Mutating a minibinder against a sea cucumber lectin-like protein

The target is a putative alpha-N-acetylgalactosamine-specific lectin-like protein from Aspidochirotida.

Target sequence: MKRPNVITHLLLVLNATYVASSLLDVCHTCRSPWLHFDNNCYLFVDIPSNFTEAELFCQEMSDCDRPSHLASIHSVEEHTFIVETMLKLWRNDTADLQAWIGRSQPGTLTPAAWTDETSTGYDLTYPSNVDSTSTWFHTYCYQDLRFVCKK

Starting binder: MKEELREALDLEGFSPAQREAMEDFIEILLEGAYERIESLVSRNGLSYEDAEARVYARAVRLLPFGVRWARSGTLTREAAELAQGALQSEPRR

Folding the sequences together gives this model.
């Protein structure tokens, strides 16, 4: 009874028309709140989460034939886009602006890998000689951080 | 569907405020589910039963995020609407 009531109400209310004009390009566009850069869409999530939870949430945001994961980074331009967007969106957080990206290295003897399984040829690892807002950090996977999804 | 989502949750140990936040989360997910079910039936030609099963299975997978956020005090309406967005997308391949 309860399930039919919910579904019956949906069918009765929405049976007339479902306007699809905004959906015609959904598979080829970055719909708000996703942001477009190059050929990808990025979602900046301001919900502190551990690494595993963040990755699983990103994966639930997959659509069409675009798998979504914690962001991989493959160029200086992509890195700059992510950092500058974090600063713009979260500008009131001046002390410790960090976000999960999809780089995983379970142990020091295991090669690092992206959770989206893309190439690891580009690698900007901390701590070389850059400020903390422009470098990648290795931290405990249980730490709760904001995160960036990419599809 | 609302009772099925509640049965999939263990609300024991939630404060009254956390329970209210979880109820609001469930309501927001159900709003998205109504729209997605209709879309799958009308646009993709799924039977009502198949659309319902698919969408509810996905809604159930989203519940643990709400539980985590409620316990950490980060289950805002904005967070719930973000999770609701997952119901509008196609499943992963």
């Amino acid at each position: 009874m309860k399930r039919p009531n919910v579904i019956t109400h949906l069918l009765l209310v929405l049976n007339a028309t479902y306007v699809a004009s905004s959906l015609l390009d959904v598979c080829h566009t970055c719909r708000s709140p996703w942001l477009h850069f190059d050929n990808n869409c990025y979602l900046f999530v301001d919900i502190p989460s551990n690494f595993t939870e963040a990755e699983l949430f990103c994966q639930e945001m997959s659509d069409c034939d675009r798998p979504s994961h914690l962001a991989s980074i493959h160029s200086v331009e992509e890195h700059t886009f992510i950092v500058e967007t974090m600063l713009k969106l979260w500008r009131n957080d001046t002390a410790d602006l960090q976000a999960w990206i999809g780089r995983s290295q379970p142990g020091t003897l295991t090669p690092a890998a992206w959770t989206d399984e893309t190439s690891t040829g580009y690698d900007l690892t901390y701590p070389s000689n850059v400020d903390s807002t422009s470098t990648w950090f290795h931290t405990y996977c249980y730490q709760d951080l904001r995160f960036v999804c990419k599809k | 569907m609302k009772e099925e989502l509640r049965e999939a949750l263990d609300l024991e140990g939630f404060s009254p405020a956390q329970r209210e936040a979880m109820e609001d989360f469930i309501e927001i997910l159900l709003e998205g589910a109504y729209e997605r079910i209709e879309s799958l039936v009308s646009r993709n030609g799924l039977s009502y039963e198949d659309a319902e099963a698919r969408v509810y299975a996905r809604a159930v997978r989203l519940l643990p995020f709400g539980v985590r956020w409620a316990r950490s005090g980060t289950l805002t309406r904005e967070a719930a609407e973000l999770a609701q967005g997952a119901l509008q997308s196609e499943p992963r391949r």

Every structure and binding effect described here is predicted by computation, not measured.

Q: Round 1 makes Ala33Leu and Thr74Met in the binder. Ala33 has no lasting target contact, while loop residue Thr74 grazes target Ile47 and Pro48. How does the pair fare?

A: It ranks far worse than the start, which remains the current lead. Met74 rests against target Pro48 and Leu33 stays off the interface, so the contacts do not explain the drop.

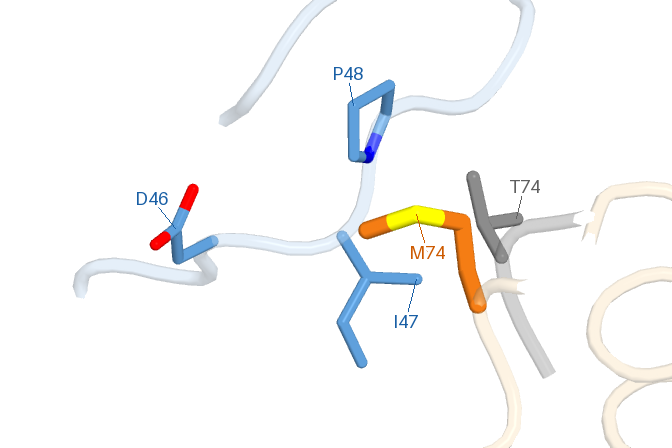
Thr74Met near target Asp46, Ile47 and Pro48, with the old side chain gray, the new one orange and target residues blue. These views use one predicted model apiece and draw its polar contacts as dashes; the text follows the consensus of the predictions, so the two can differ.

Q: Round 2 tries Glu52Tyr and Ser72Lys, both on binder helix 3, where neither original residue holds onto the target. What happens?

A: The design ranks better and becomes the current lead, carrying both mutations forward. Lys72 forms salt bridges with target Glu53 and Asp144, while Tyr52 makes no lasting contact. A long, positive side chain reaching two carboxylates is the likely benefit, though it is not tested alone.

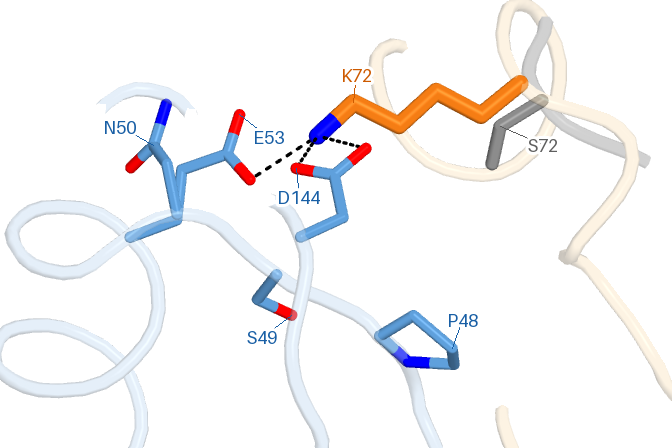
Ser72Lys with target Asn50, Glu53 and Asp144.

Q: Round 3 combines Phe65Leu and Glu90Asp. Phe65, on helix 3, lies against target Leu56, Phe57 and Glu60; Glu90, in the tail, makes a backbone-to-backbone hydrogen bond with target Cys64. What do shorter side chains do?

A: They are computed to be strongly unfavorable. Leu65 touches target Glu53 and Phe57 but misses Leu56 and Glu60, and Asp90 meets Cys64 without the hydrogen bond. Binder Trp69 gains a hydrogen bond to target Ser49, while binder Arg92 leaves Cys64. Leucine may cover this hydrophobic patch less well than a ring.

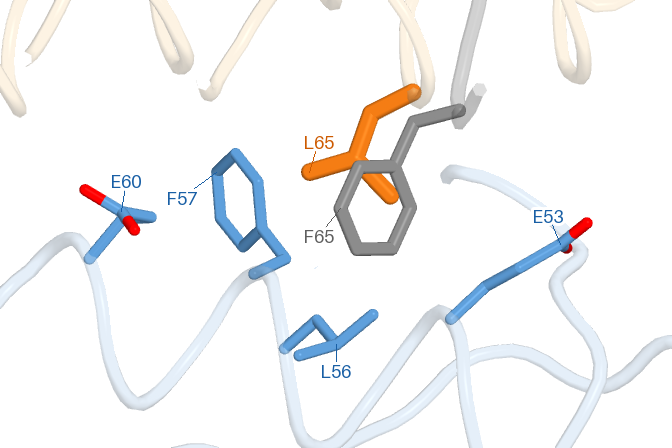
Phe65Leu with target Glu53, Leu56, Phe57 and Glu60.

Q: Round 4 brings Ala79Ser and Glu90Ser. Ala79, on helix 4, sits against target Ile47, and Glu90 has its backbone bond to target Cys64. How do two serines compare?

A: They rank worse. Both contacts survive, although binder Arg92 comes away from Cys64. One plausible cost is placing a polar hydroxyl against a nonpolar isoleucine.

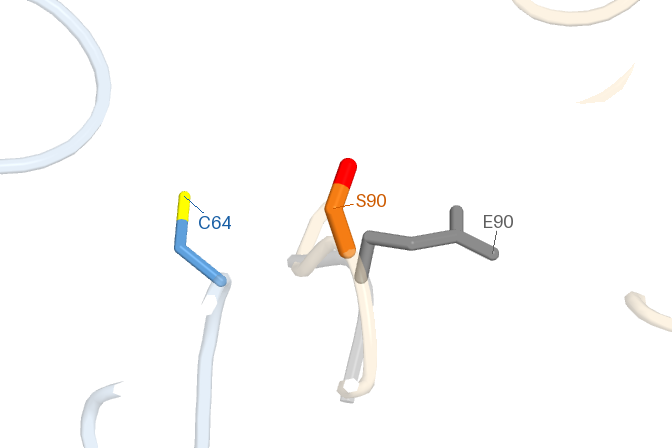
Glu90Ser beside target Cys64.

Q: Round 5 introduces Leu82Trp and Pro91Tyr. Leu82, on helix 4, contacts target Leu43 and Phe57; Pro91, in the tail, brushes target Ser62 and Asp63. What is the effect of larger rings?

A: The pair is predicted to be very harmful. Trp82 meets target Phe44, Val45, Ile47 and Phe57 but loses Leu43, and Tyr91 lies against target Ser62, Asp63 and Pro67. Touching more need not mean fitting better: tryptophan may be too bulky, or losing proline may loosen the tail.

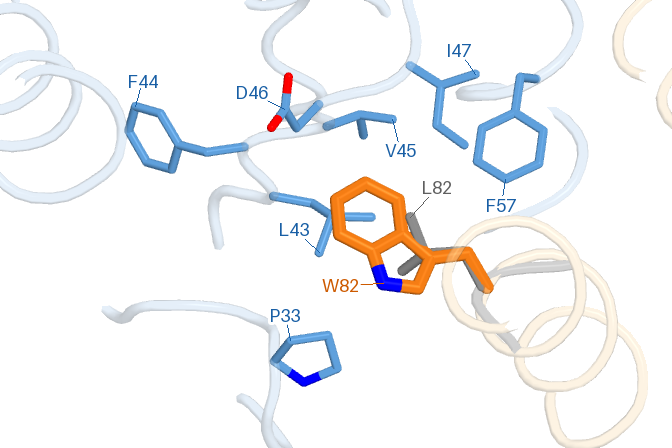
Leu82Trp with target Leu43, Phe44, Val45, Ile47 and Phe57.

Q: Round 6 pairs Arg58Phe with Glu90Gln. Arg58, on helix 3, holds target Glu60 through a salt bridge and a hydrogen bond to its backbone; Glu90 bonds to target Cys64. Where does this rank?

A: Far worse than the current lead. Phe58 touches Glu60 but can form neither bond, and Gln90 only skims target Asp63. Binder Leu62 and Arg92 lose contacts, and binder Ala86 shifts from target Glu60 to Met61. The lost polar bonds probably matter.

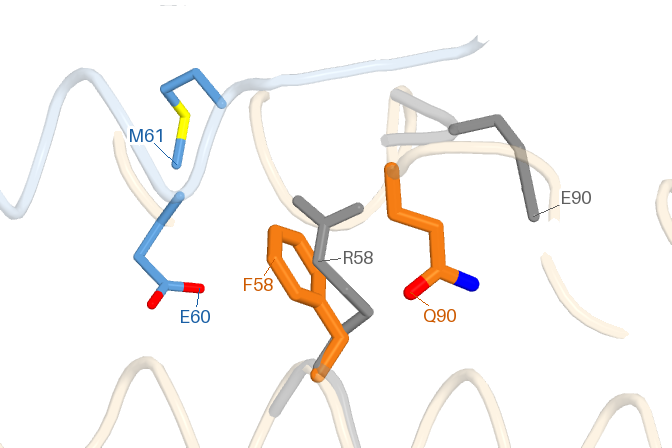
Arg58Phe and Glu90Gln with target Glu60 and Met61, the old binder overlaid on the new pose.

Q: Round 7 tests Gln88Met and Arg92Pro. Gln88, on helix 4, is off the interface; Arg92, in the tail, touches target Cys64 and forms a salt bridge with target Asp65. What changes?

A: The pair is predicted to be harmless but no help, and is not kept. Met88 stays off the interface and Pro92 only grazes Cys64. The salt bridge seems dispensable, perhaps because it sits on a flexible tail.

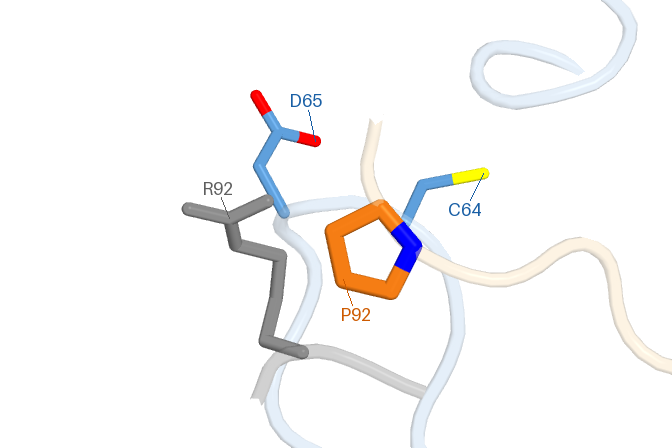
Arg92Pro near target Cys64 and Asp65, the old binder overlaid on the new pose.

Q: Round 8 makes Leu62Lys and Lys72Arg on helix 3. Leu62 rests against target Glu60, and Lys72 bridges target Glu53 and Asp144. What is the result?

A: The variant ranks far worse, and cannot be placed reliably on the target. Arginine keeps the charge at 72, so suspicion leans toward replacing the nonpolar Leu62, but either could be responsible.

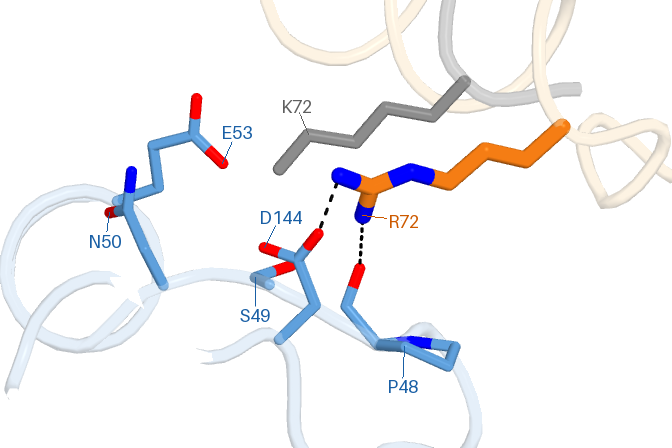
Lys72Arg with target Asn50, Glu53 and Asp144.

Q: Round 9 tries Arg61Tyr and Trp69Ile on helix 3. Arg61 forms a salt bridge with target Glu60, and Trp69 covers target Ile47 and Phe57. How does this go?

A: The computed effect is highly unfavorable, with no dependable binding arrangement. Tyrosine lacks the positive charge and isoleucine offers far less hydrophobic surface; both losses could contribute.

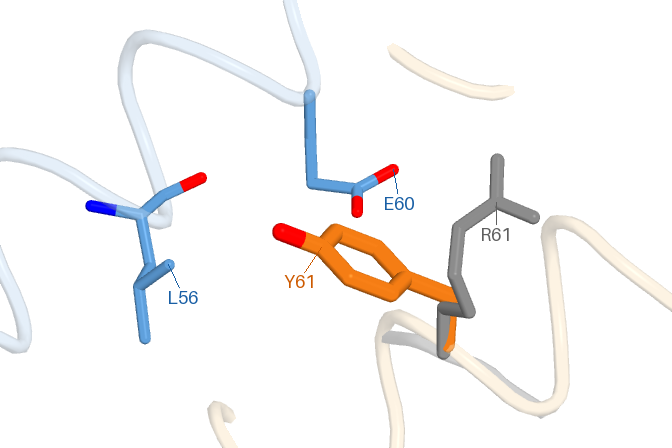
Arg61Tyr with target Leu56 and Glu60, the variant overlaid on the earlier pose.

Q: Round 10 combines Leu82Arg and Glu90Gln. Leu82 nestles against target Leu43 and Phe57, while Glu90 bonds to the backbone of target Cys64. What follows?

A: This design ranks far worse, and its position on the target is uncertain. Burying a charge among nonpolar residues is a likely penalty, although Gln90 also appears in round 6 and may share the blame.

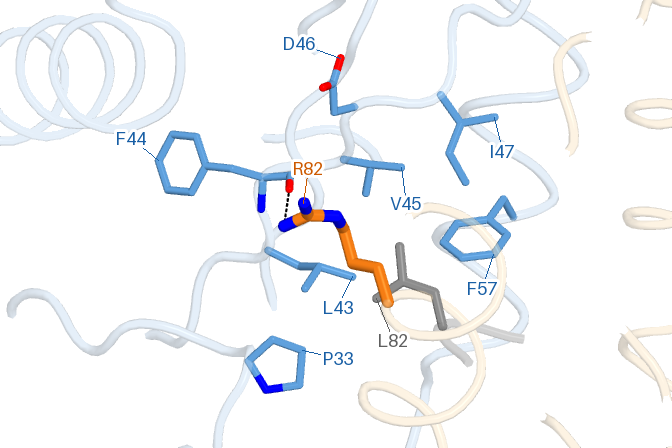
Leu82Arg with target Leu43, Val45, Ile47 and Phe57.

Q: Round 11 makes Ala79Thr and Arg92Gln. Ala79 touches target Ile47, and Arg92 engages target Cys64 and Asp65. How do these compare?

A: Together they are predicted to be very harmful. Thr79 still meets Ile47 and Gln92 still meets Cys64, but the salt bridge and binder Glu90's backbone bond disappear. Since round 7 tolerates losing that bridge, the larger, polar threonine is the likelier cause.

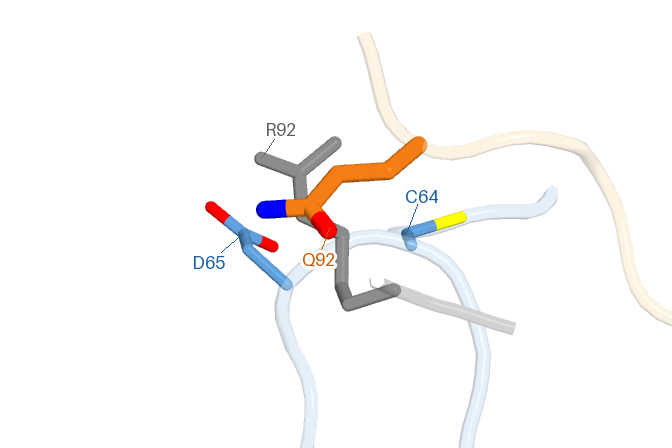
Arg92Gln with target Cys64 and Asp65, the old binder overlaid on the new pose.

Q: Round 12 tests Arg61Ala and Glu90Asp, at the residues that bond to target Glu60 and Cys64 respectively. What comes of shortening both?

A: The design ranks worse. Ala61 scarcely reaches Glu60, and Asp90 only brushes target Ser62, Asp63 and Cys64. Both the salt bridge and the backbone bond are gone, and either could explain the decline.

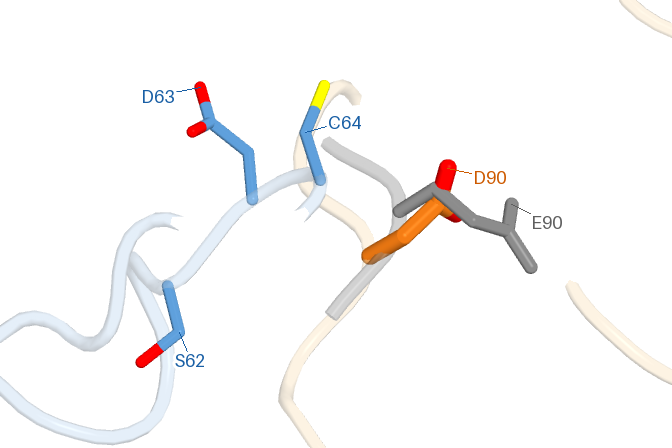
Glu90Asp with target Ser62, Asp63 and Cys64.

Q: Round 13 introduces Ala86Asp and Arg92Glu. Ala86, on helix 4, lies against target Glu60, and Arg92 contacts target Cys64 and Asp65. What do two acids do?

A: They are computed to be strongly unfavorable, leaving no trustworthy model of the complex. Each puts negative charge near a target carboxylate, so repulsion is a reasonable inference.

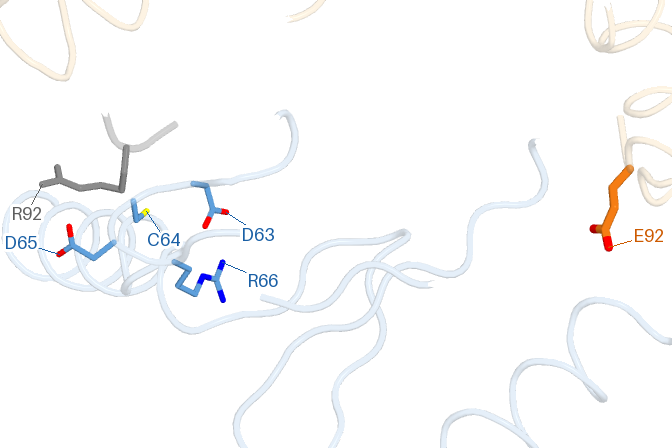
Arg92Glu with target Asp63, Cys64, Asp65 and Arg66, the variant overlaid on the earlier pose.

Q: Round 14 pairs Arg61Tyr with Leu62Glu. Both original residues touch target Glu60, Arg61 through a salt bridge. How does the variant rank?

A: It ranks far worse and finds no convincing placement. Removing a positive charge and adding a negative one probably repels Glu60. With round 8, it also hints that position 62 prefers a nonpolar residue to either charge.

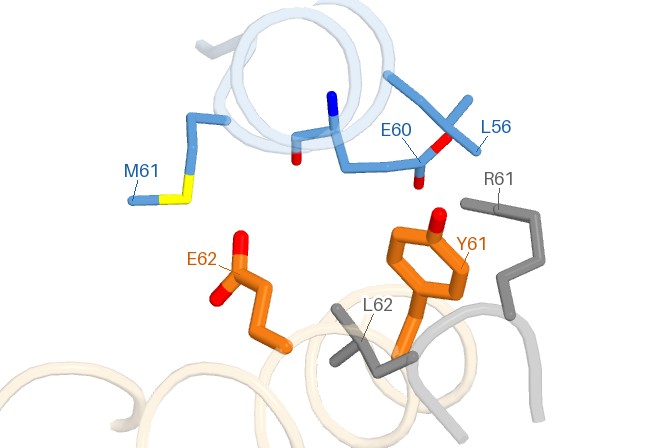
Arg61Tyr and Leu62Glu with target Leu56, Glu60 and Met61.

Q: Round 15 makes Arg58Lys and Thr74His. Arg58 bonds to both side chain and backbone of target Glu60, while Thr74 grazes target Ile47 and Pro48. What is the outcome?

A: The pair is predicted to be helpful, and both mutations enter the current lead. Lys58 preserves both bonds, and His74 settles against Pro48. A ring may suit proline's surface, but Met74 also touches it in round 1, so contact alone is no explanation. Neither mutation can be credited separately.

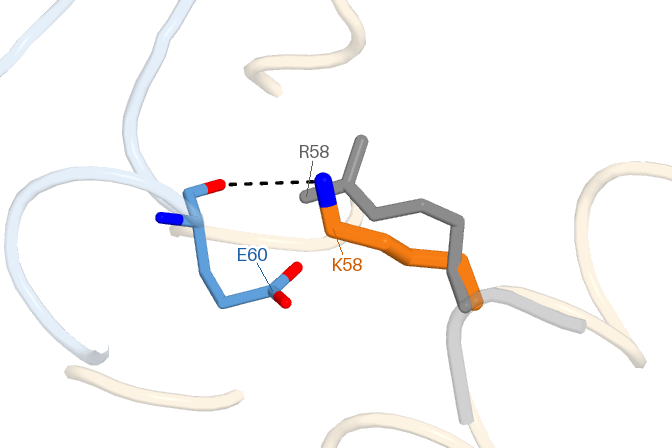
Arg58Lys beside target Glu60.

Q: Round 16 tries Ala53Glu and Arg92Pro. Binder Ala53, on helix 3, is off the interface, and Arg92 now only skims target Cys64. What happens?

A: The ranking is about level, so the current lead stays. Neither new residue holds onto the target, though binder Ser89 gains a hydrogen bond to the backbone of target Ser62. Again, Arg92 looks expendable.

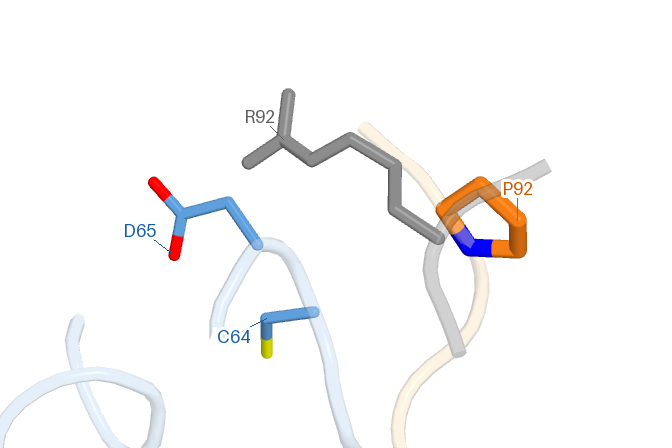
Arg92Pro near target Cys64 and Asp65.

Q: Round 17 combines Phe25Leu and Ser89Gln. Phe25, on helix 2, has no lasting target contact; Ser89, in the tail, touches target Met61. How does the pair do?

A: It is computed to be roughly neutral and is not adopted. Leu25 stays off the interface. Gln89 keeps Met61, reaches target Asp63 and hydrogen-bonds to target Lys151, but such bonds may add little where water competes for them.

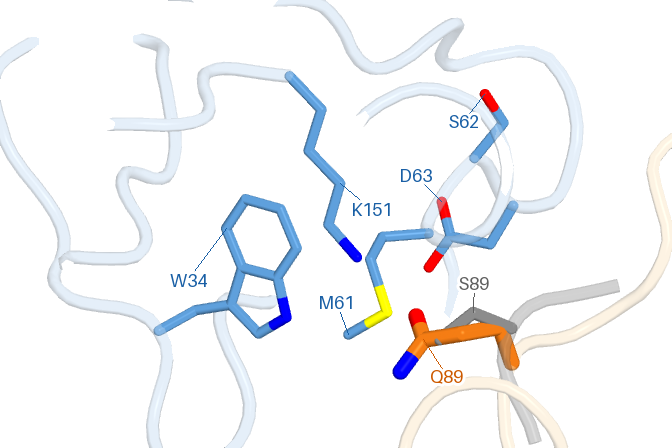
Ser89Gln with target Met61, Asp63 and Lys151.

The best design comes from round 15 and carries Glu52Tyr, Arg58Lys, Ser72Lys and Thr74His. It ranks far better than the start, and its interface is predicted with confidence.

Final binder: MKEELREALDLEGFSPAQREAMEDFIEILLEGAYERIESLVSRNGLSYEDAYARVYAKAVRLLPFGVRWARKGHLTREAAELAQGALQSEPRR

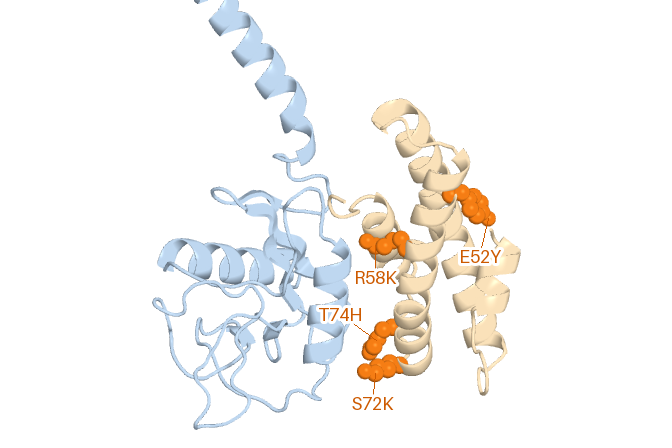
The final complex, with the target pale blue, the binder pale orange and side chains that differ from the start as orange spheres.

Because the mutations come in pairs, lessons about single positions are inferences. The predictions favor a hydrophobic center: binder Phe65, Trp69 and Leu82 around target Phe57, also covering Leu56, Ile47 and Leu43, with a small Ala79 against Ile47. Around it they favor positive side chains, with binder Lys58 and Arg61 at target Glu60, and Arg68 and Lys72 at target Glu53, the lysine also reaching Asp144. Binder Leu62 adds nonpolar contact with Glu60, His74 rests on target Pro48, and Glu90 keeps its backbone bond to target Cys64.

The predictions argue against shrinking the aromatics at binder positions 65 and 69, putting hydroxyls at 79, adding bulk or charge at 82, charging 62, or removing positive charge at 58 and 61. Acids facing the target's carboxylates look unfavorable, while tail positions 89 and 92 appear to tolerate some change with little gain.